The starting design was an antibody Fv directed at a bacterial mRNA interferase toxin of the RelE/StbE family, part of a type II toxin-antitoxin system.

Starting design: VH: QVQLVQSGAEVKKPGSSVKVSCKASGGGFSRYAIHWVRQAPGQGLEWMGGISLIFGTTDYNQRFKGRVTITADESTSTAYMELSSLRSEDTAVYYCARTKSYLSLSIVLAYWGQGTLVTVSS VL: DIVMTQTPLSLSVTPGQPASISCRSSQSLDLLDGYSSLHWYLQKPGQSPQLLIYFSSSRASGVPDRFSGSGSGTDFTLKISRVEAEDVGVYYCMQSSDNSATFGQGTKLEIK

Target: MKFYRSNKFKKSYKKRILFNKNLEEQVDERIIRFSENPADPLLKDHALKGKLAGLRSFSITGDIRIVYKKESDLIILYDIGSHNQVYK

In silico complex, binder last:
């Protein structure tokens, strides 16, 4: 399983995550958890619907989640942020 | 707790190659970036390059272009740095280091190996 | 090519006195308000380098609060409020991106 960061993800990560030490550590923990078992109940991993159909989401902490697309063995990270930020 | 253990000291002749290993423990190696930094006797630190298996990327300092190859074996949690066409100026301690976080946009070297002395002499 | 310049290259300090080390880059290192891609390391005699300060001012885990970092743009400072004998070693600043890094020349700190 390999990860790829989209340009949108990089922008969102820099703006919302990079300088919040606690949040960055929580993102790291959830990336590890996802890599080991995407079906882990804490992740609440699920397919998205509507205009985000074809994408998936898993939880980091509280209101923060990652939006991604799975392409075979590749995980394309699309966005990271609060519910309102990523599901608009 | 993250630990990086490097292979032992080596003595090499000019024109040969050296391959230094760096074994990581205390976490998933494939999710982190491993970088290599060298220090010639009495000199400062010099970044050589790094590998991230989480992204499938490898980056090199252009100063070493064509002479440095950085690889990793996920099954053994081991990174390797190979330096070819050795010169006496390549005599140095070679450190591996791991970044602080997975997805950082800036290299921050939080965990360091013990260093490997490579001596190049004829 | 980013050039990193440290001053002084050598510093001799009486125990209990403050110390200040300057680091200048050839280009701005600013990322966001109050954050710069500039980090500080200490290499104690006979040891591997250790992270002290990251993003200009954040102390790494286990680093005493007598160490502080500041600065933005091209000018950065590491301060030690009260130098202790265990602080002896060589201090390095480093700029980085996600795919490259450059160290300063180092500043050797000695006890007078």
């Amino acid at each position: 399983m390999k990860f790829y960061r989209s340009n949108k993800f990089k922008k969102s990560y820099k703006k919302r995550i990079l300088f919040n030490k606690n949040l960055e550590e929580q993102v790291d923990e959830r990336i590890i958890r996802f890599s080991e078992n995407p079906a882990d109940p804490l992740l609440k991993d699920h397919a998205l619907k509507g205009k985000l159909a074809g994408l998936r989401s898993f939880s980091i902490t509280g209101d923060i989640r990652i939006v991604y697309k799975k392409e075979s063995d590749l995980i394309i990270l699309y966005d990271i942020g609060s519910h309102n930020q990523v599901y608009k | 707790q993250v630990q990086l253990v490097q292979s032992g000291a080596e003595v090499k002749k000019p024109g040969s190659s050296v391959k230094v290993s760096c074994k990581a423990s205390g976490g998933g190696f494939s999710r982190y970036a491993i970088h290599w930094v060298r220090q010639a006797p009495g000199q400062g630190l010099e970044w050589m390059g790094g590998i991230s298996l989480i992204f499938g990327t490898t980056d090199y300092n252009q100063r070493f272009k064509g002479r440095v190859t950085i690889t990793a074996d996920e099954s053994t949690s081991t990174a390797y740095m190979e330096l070819s066409s050795l010169r006496s100026e390549d005599t140095a301690v070679y450190y591996c280091a791991r970044t602080k976080s997975y997805l950082s946009l800036s290299i921050v070297l939080a965990y360091w190996g013990q260093g490997t002395l490579v001596t190049v002499s004829s | 090519d980013i050039v990193m310049t440290q001053t002084p290259l050598s510093l001799s300090v009486t125990p209990g006195q403050p110390a200040s080390i300057s680091c200048r880059s050839s280009q701005s290192l600013d990322l966001l308000d109050g954050y710069s891609s500039l980090h500080w390391y200490l290499q104690k005699p006979g040891q591997s380098p250790q992270l002290l300060i990251y993003f200009s001012s954040s102390r790494a885990s286990g680093v005493p609060d007598r160490f502080s970092g500041s600065g933005s743009g091209t000018d950065f400072t590491l301060k030690i409020s009260r130098v202790e004998a265990e602080d002896v070693g060589v201090y390095y600043c480093m700029q980085s991106s996600d795919n490259s890094a450059t160290f300063g020349q180092g500043t050797k700190l000695e006890i007078k």

All structures and outcomes described here were predicted by computation, and none was measured. Binder residues are marked HC for the heavy chain or LC for the light chain, and numbering is sequential along each chain.

The Fv sat against the target's helices and its N-terminal strand. In CDR-H3, HC L103 nestled among target F9, Y13 and I31, HC Y102 lay across target D28, I31 and I32, and HC S101 hydrogen-bonded to target E24. In CDR-H2, HC I54 paired its backbone with that of target F3, while HC F55 rested on target F3 and R5. LC L31, Y35 and F55 gathered around target F19, and LC D98 formed a salt bridge with target R5. Each step was compared with the parent sequence, meaning the best design up to that point.

Consider first HC L103->V + LC Y35->F, which was predicted to worsen binding greatly. The leucine had touched three hydrophobic target side chains and made a backbone hydrogen bond to target R5, while the tyrosine had leaned on target F19. The variant could not be placed reliably on the target, so its contacts were unknown. The shorter valine may have fallen short of the hydrophobic patch, but this step could not separate the two substitutions. The starting design remained the parent sequence.

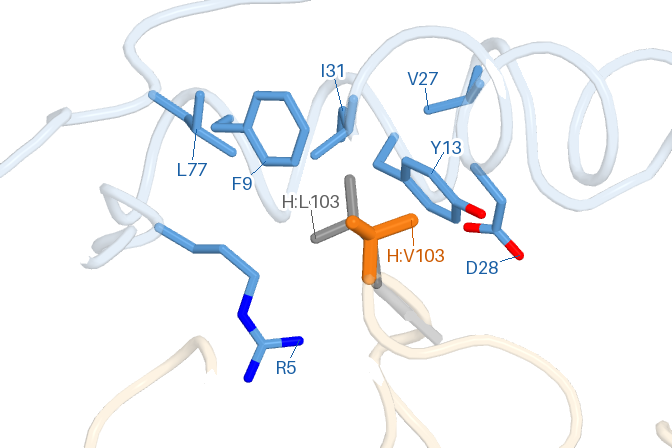
HC L103->V is shown near target F9, Y13 and I31, with the old side chain in gray, the new one in orange and target residues in blue. Dashes in these pictures mark polar contacts in a single prediction; the description keeps to bonds found in a majority of the models.

HC R31->F + HC L105->P was expected, relative to the parent sequence, to be highly beneficial for binding. HC R31 had only grazed target I32, S35 and E36, whereas phenylalanine settled onto target I31, I32 and S35, a largely nonpolar helix face that plausibly suited a ring better than a charge. Proline kept the leucine's contact with target K14 and exchanged target K10 for Y13. HC L53 also gained a backbone hydrogen bond to target K2. Both substitutions were carried forward, with the share of each unknown.

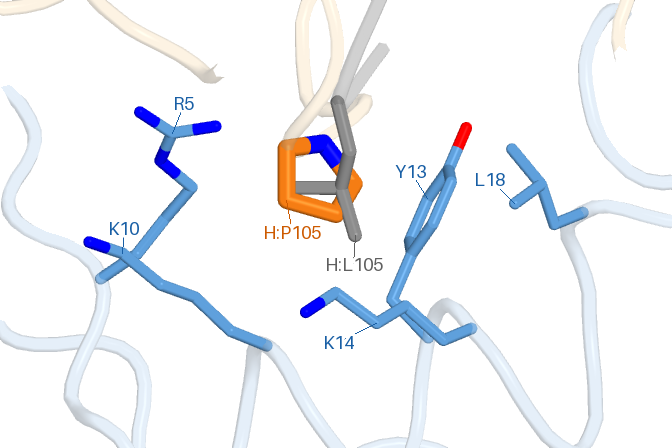
HC L105->P is shown beside target K10, Y13 and K14.

The HC L53->K + HC S101->V variant was assessed next, and its predicted binding was far worse. Lysine lost the backbone bond to target K2 and found no lasting partner, perhaps because it brought two positive charges close together. Valine still touched target E24 but had no hydroxyl to offer its carboxylate. Either lost bond could have mattered, and the pair was dropped.

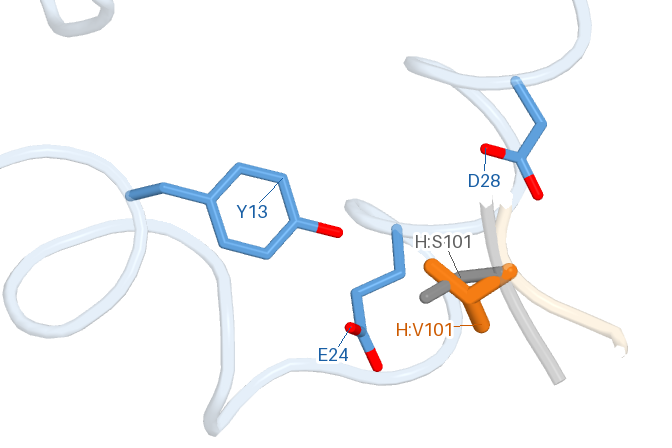
HC S101->V is shown with target Y13, E24 and D28.

After HC Y102->L, the binder was expected to bind about as before. Leucine kept the backbone hydrogen bond to target D28 and the packing against target D28 and I32. It also reached target I31, while HC F31 lost its contact with that residue. The aromatic ring therefore seemed dispensable, but with no clear gain the parent sequence kept its tyrosine.

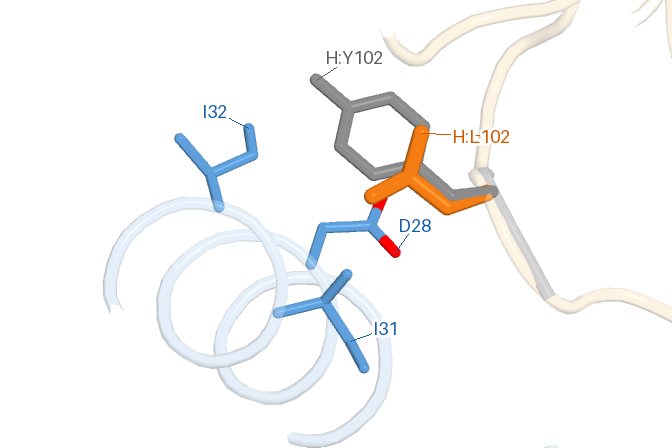
HC Y102->L is shown against target D28, I31 and I32.

Introduced into the parent sequence, HC S101->Y + LC D98->Q sharply loosened predicted binding. Tyrosine gave up the serine's hydrogen bond to target E24 and merely brushed target E25 and D28. LC D98 had been forming salt bridges with both target R5 and K10, whereas neutral glutamine held no consistent contact. LC L32 also slipped off target K15. The loss of polar pairings at two sites was a plausible cause, and neither substitution was kept.

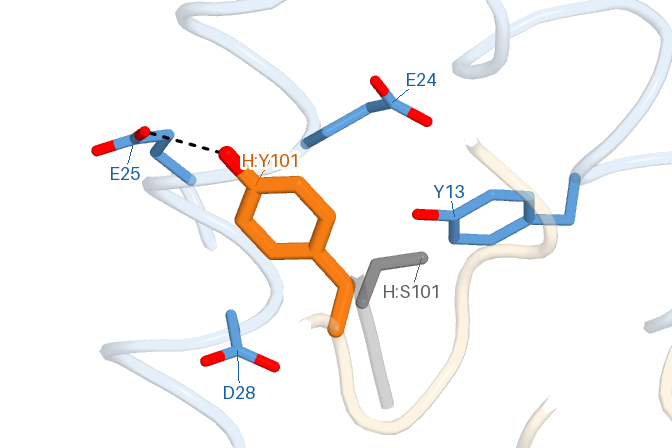
HC S101->Y is shown near target E24, E25 and D28.

The HC S101->W + LC Y35->N change seemed to hurt modelled binding badly. Tryptophan spread over target E24, E25 and D28 but lacked the hydrogen bond, and asparagine left target F19 for a glancing contact with target K21. HC S104 gained contact with target Y13 as HC L103 lost it, and LC L32 parted from target K14. This pair was also set aside. Valine, tyrosine and tryptophan together suggested a preference for small, hydrogen-bonding HC S101, although each had come with a second substitution.

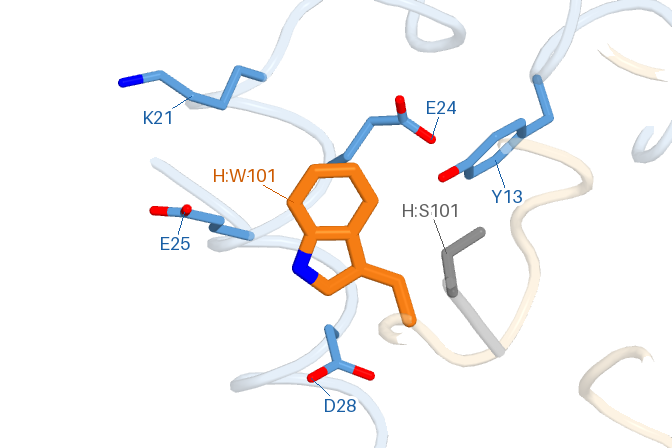
HC S101->W is shown among target Y13, K21, E24, E25 and D28.

Consider next HC F31->M, which was predicted to improve binding. Methionine retained contact with target I31 and S35 and reached target F3 in place of I32. Its flexible, nonpolar side chain may have fitted between helix and strand more comfortably than a rigid ring. Because the substitution was made alone, the gain could be assigned to it, and it joined the parent sequence.

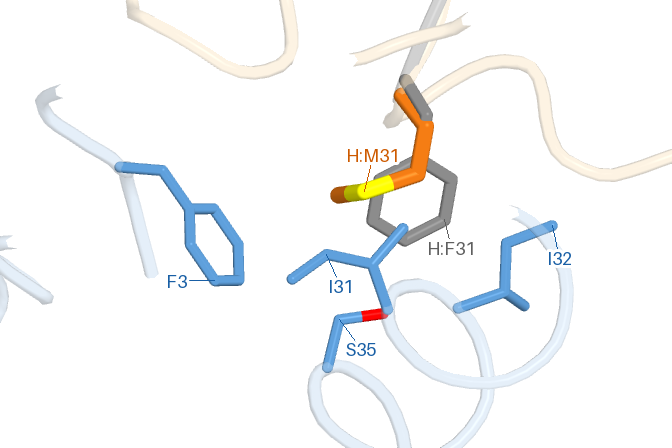
HC F31->M is shown with target F3, I31, I32 and S35.

HC F55->D was predicted, relative to this parent sequence, to be very detrimental to binding. The ring had covered target F3 and R5, while aspartate touched target Y4 and formed a salt bridge with R5. Other contacts appeared too, including a hydrogen bond from HC S52 to target R5. However, the backbone bonds from HC L53 to target K2 and from HC I54 to target F3 both disappeared, and HC M31 left target S35. An attractive charge pair apparently could not repay the lost ring packing and strand pairing, so phenylalanine stayed.

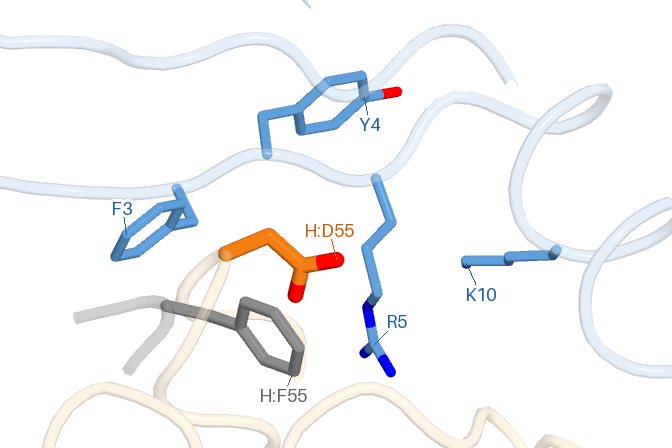
HC F55->D is shown beside target F3, Y4 and R5.

The HC G56->D + LC Y35->F variant was compared with the parent sequence, and its computed binding was roughly equivalent. Aspartate rested against target K2, which glycine had hardly reached, but made no salt bridge. Phenylalanine met target F19 just as tyrosine had, suggesting that the hydroxyl contributed little. That pointed to HC L103->V as the likelier cause of the first step's decline, though the surrounding sequence differed. The parent sequence was unchanged.

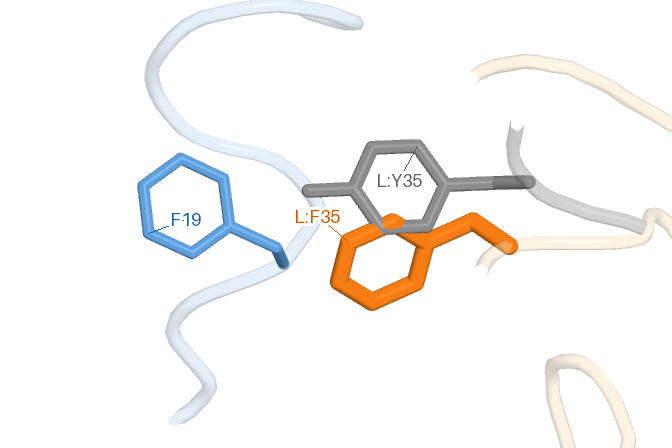
LC Y35->F is shown at target F19, with the old binder laid onto the new pose.

After HC Y102->I + LC D98->E, the binder was predicted to bind more tightly. Isoleucine preserved the backbone bond to target D28 and added target I31 to its packing on D28 and I32. Glutamate kept the salt bridge with target K10 but not the one with R5. Elsewhere, HC Y32 gained packing and a hydrogen bond with target D28, while HC M31 left target F3 and HC E74 lost a salt bridge with target K2. Leucine had earlier made the same contacts as isoleucine without benefit, so reaching target I31 was not a sufficient explanation. Both substitutions were carried forward, and neither could be credited alone.

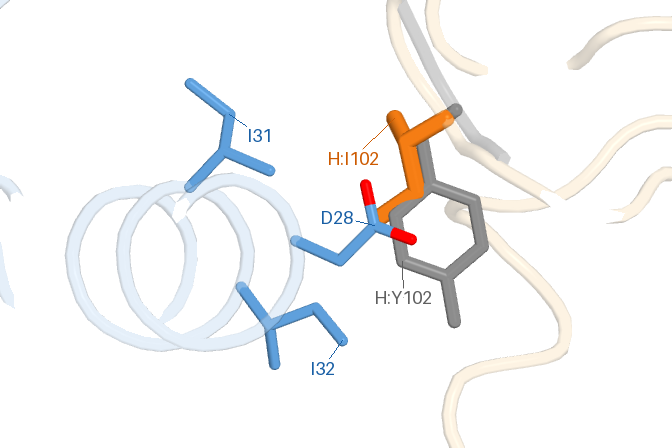
HC Y102->I is shown against target D28, I31 and I32.

Built into the updated parent sequence, HC F55->V + HC S104->T loosened predicted binding. Valine only skimmed target F3 and R5, where the ring had lain closely. Threonine maintained the serine's backbone hydrogen bond to target R5, and LC L32 lost contact with target K14. The missing ring seemed the more probable cause, in keeping with the aspartate result, and the pair was discarded.

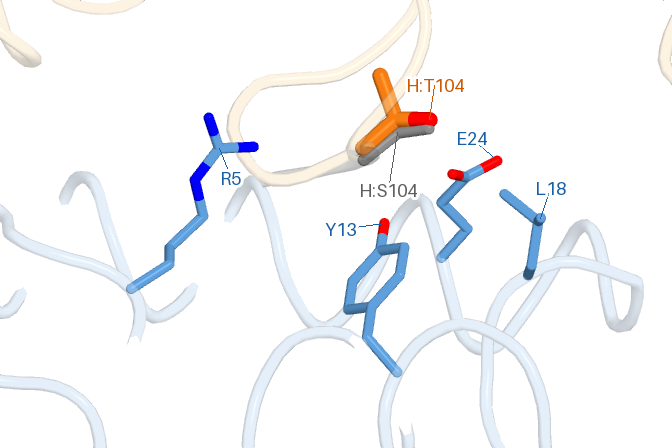
HC S104->T is shown near target R5, Y13, L18 and E24.

The HC F55->Y change seemed to make little difference to modelled binding. Tyrosine covered target F3 and R5 as phenylalanine had and added a hydrogen bond to R5. The ring appeared to be the useful feature, and the extra bond may only have replaced one otherwise made with water. The parent sequence retained phenylalanine.

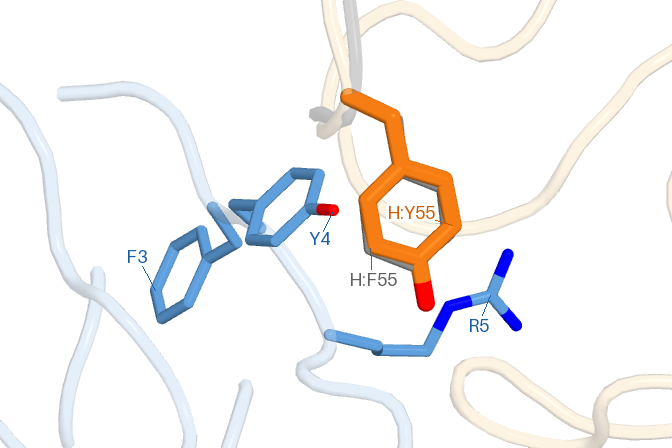
HC F55->Y is shown with target F3, Y4 and R5.

Consider also HC G56->Y + LC Y35->K, which was expected to leave binding about the same. Tyrosine lay against target K2, turning the glycine's faint contact into a fuller one, while LC L32 lost target K14. Lysine still rested on target F19, presumably through its long hydrocarbon stem. LC position 35 thus seemed to need enough reach to meet that ring, which asparagine had lacked, more than a ring of its own. Neither substitution was adopted.

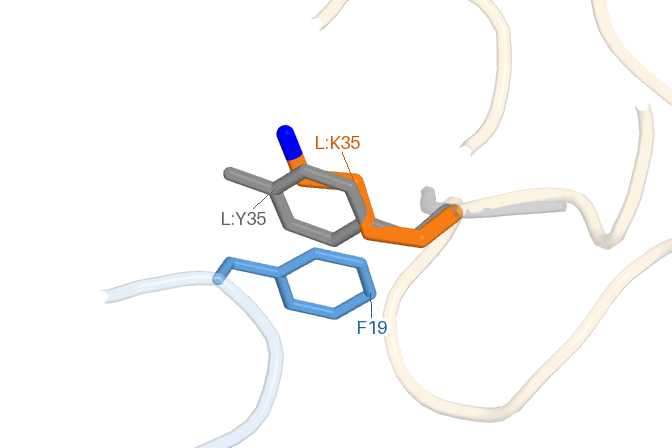
LC Y35->K is shown next to target F19.

HC F55->V + LC L32->W was expected to be detrimental to binding relative to the parent sequence. Valine again made only marginal contact with target F3 and R5. Tryptophan kept the leucine's contacts with target K14 and K15 and extended to target F19, although LC L31 lost target K14. HC F55->V had now fared worse with two different partners, which strengthened the inference that the ring mattered. The parent sequence stood.

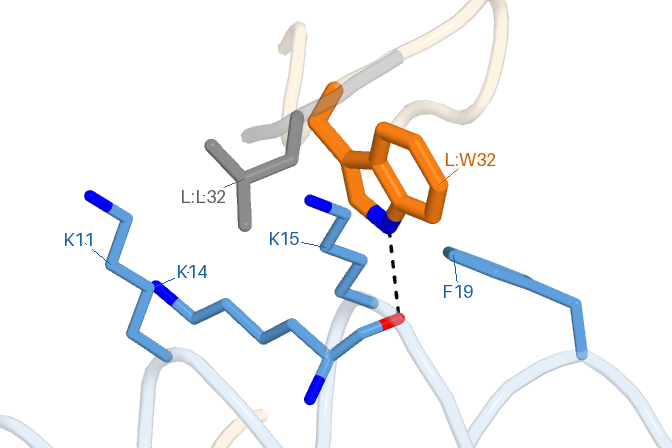
LC L32->W is shown among target K11, K14, K15 and F19.

The HC K100->N + HC S104->A variant was weighed against the parent sequence, and its predicted binding was about equal. Asparagine surrendered the lysine's salt bridge with target E24 and scarcely reached target D28. Alanine kept the backbone bond to target R5, which needs no side-chain hydroxyl, and touched target Y13, to which HC S101 gained a hydrogen bond. Gains and losses may have cancelled, or each may have been small. The pair was not retained.

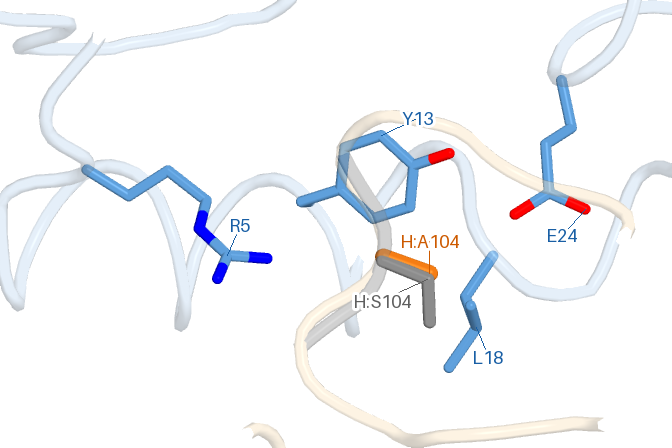
HC S104->A is shown near target R5, Y13, L18 and E24.

The best design overall was the one from the tenth step, differing from the start by HC R31->M + HC Y102->I + HC L105->P + LC D98->E. It was predicted to bind far better than the starting design, and its interface was modelled with confidence.

Final design: VH: QVQLVQSGAEVKKPGSSVKVSCKASGGGFSMYAIHWVRQAPGQGLEWMGGISLIFGTTDYNQRFKGRVTITADESTSTAYMELSSLRSEDTAVYYCARTKSILSPSIVLAYWGQGTLVTVSS VL: DIVMTQTPLSLSVTPGQPASISCRSSQSLDLLDGYSSLHWYLQKPGQSPQLLIYFSSSRASGVPDRFSGSGSGTDFTLKISRVEAEDVGVYYCMQSSENSATFGQGTKLEIK

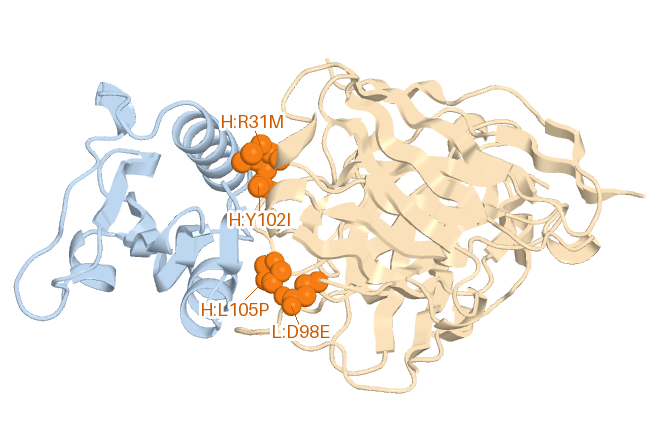
The whole final complex is shown with the target in pale blue, the binder in pale orange and the side chains that differ from the start as orange spheres.

For this target, the predictions favored nonpolar cover of the helix face around target I31 and I32, with methionine at HC 31 and a hydrophobic residue such as isoleucine at HC 102. They favored an aromatic ring at HC 55 over target F3 and R5, alongside the backbone pairing of HC I54. On the less direct evidence of paired substitutions, they also favored leucine at HC 103 against target F9 and Y13, serine at HC 101 bonded to target E24, proline at HC 105, an acidic residue at LC 98 near target K10, and a side chain at LC 35 long enough to reach target F19. HC 56 tolerated very different side chains.

The clearest thing to avoid was a small or acidic residue at HC 55. Variants also fared poorly when they shortened HC 103, put a larger nonpolar or aromatic residue at HC 101, placed lysine at HC 53 or removed the charge at LC 98. An added salt bridge or hydrogen bond did not by itself ensure better predicted binding, especially when it came at the expense of existing packing and backbone bonds.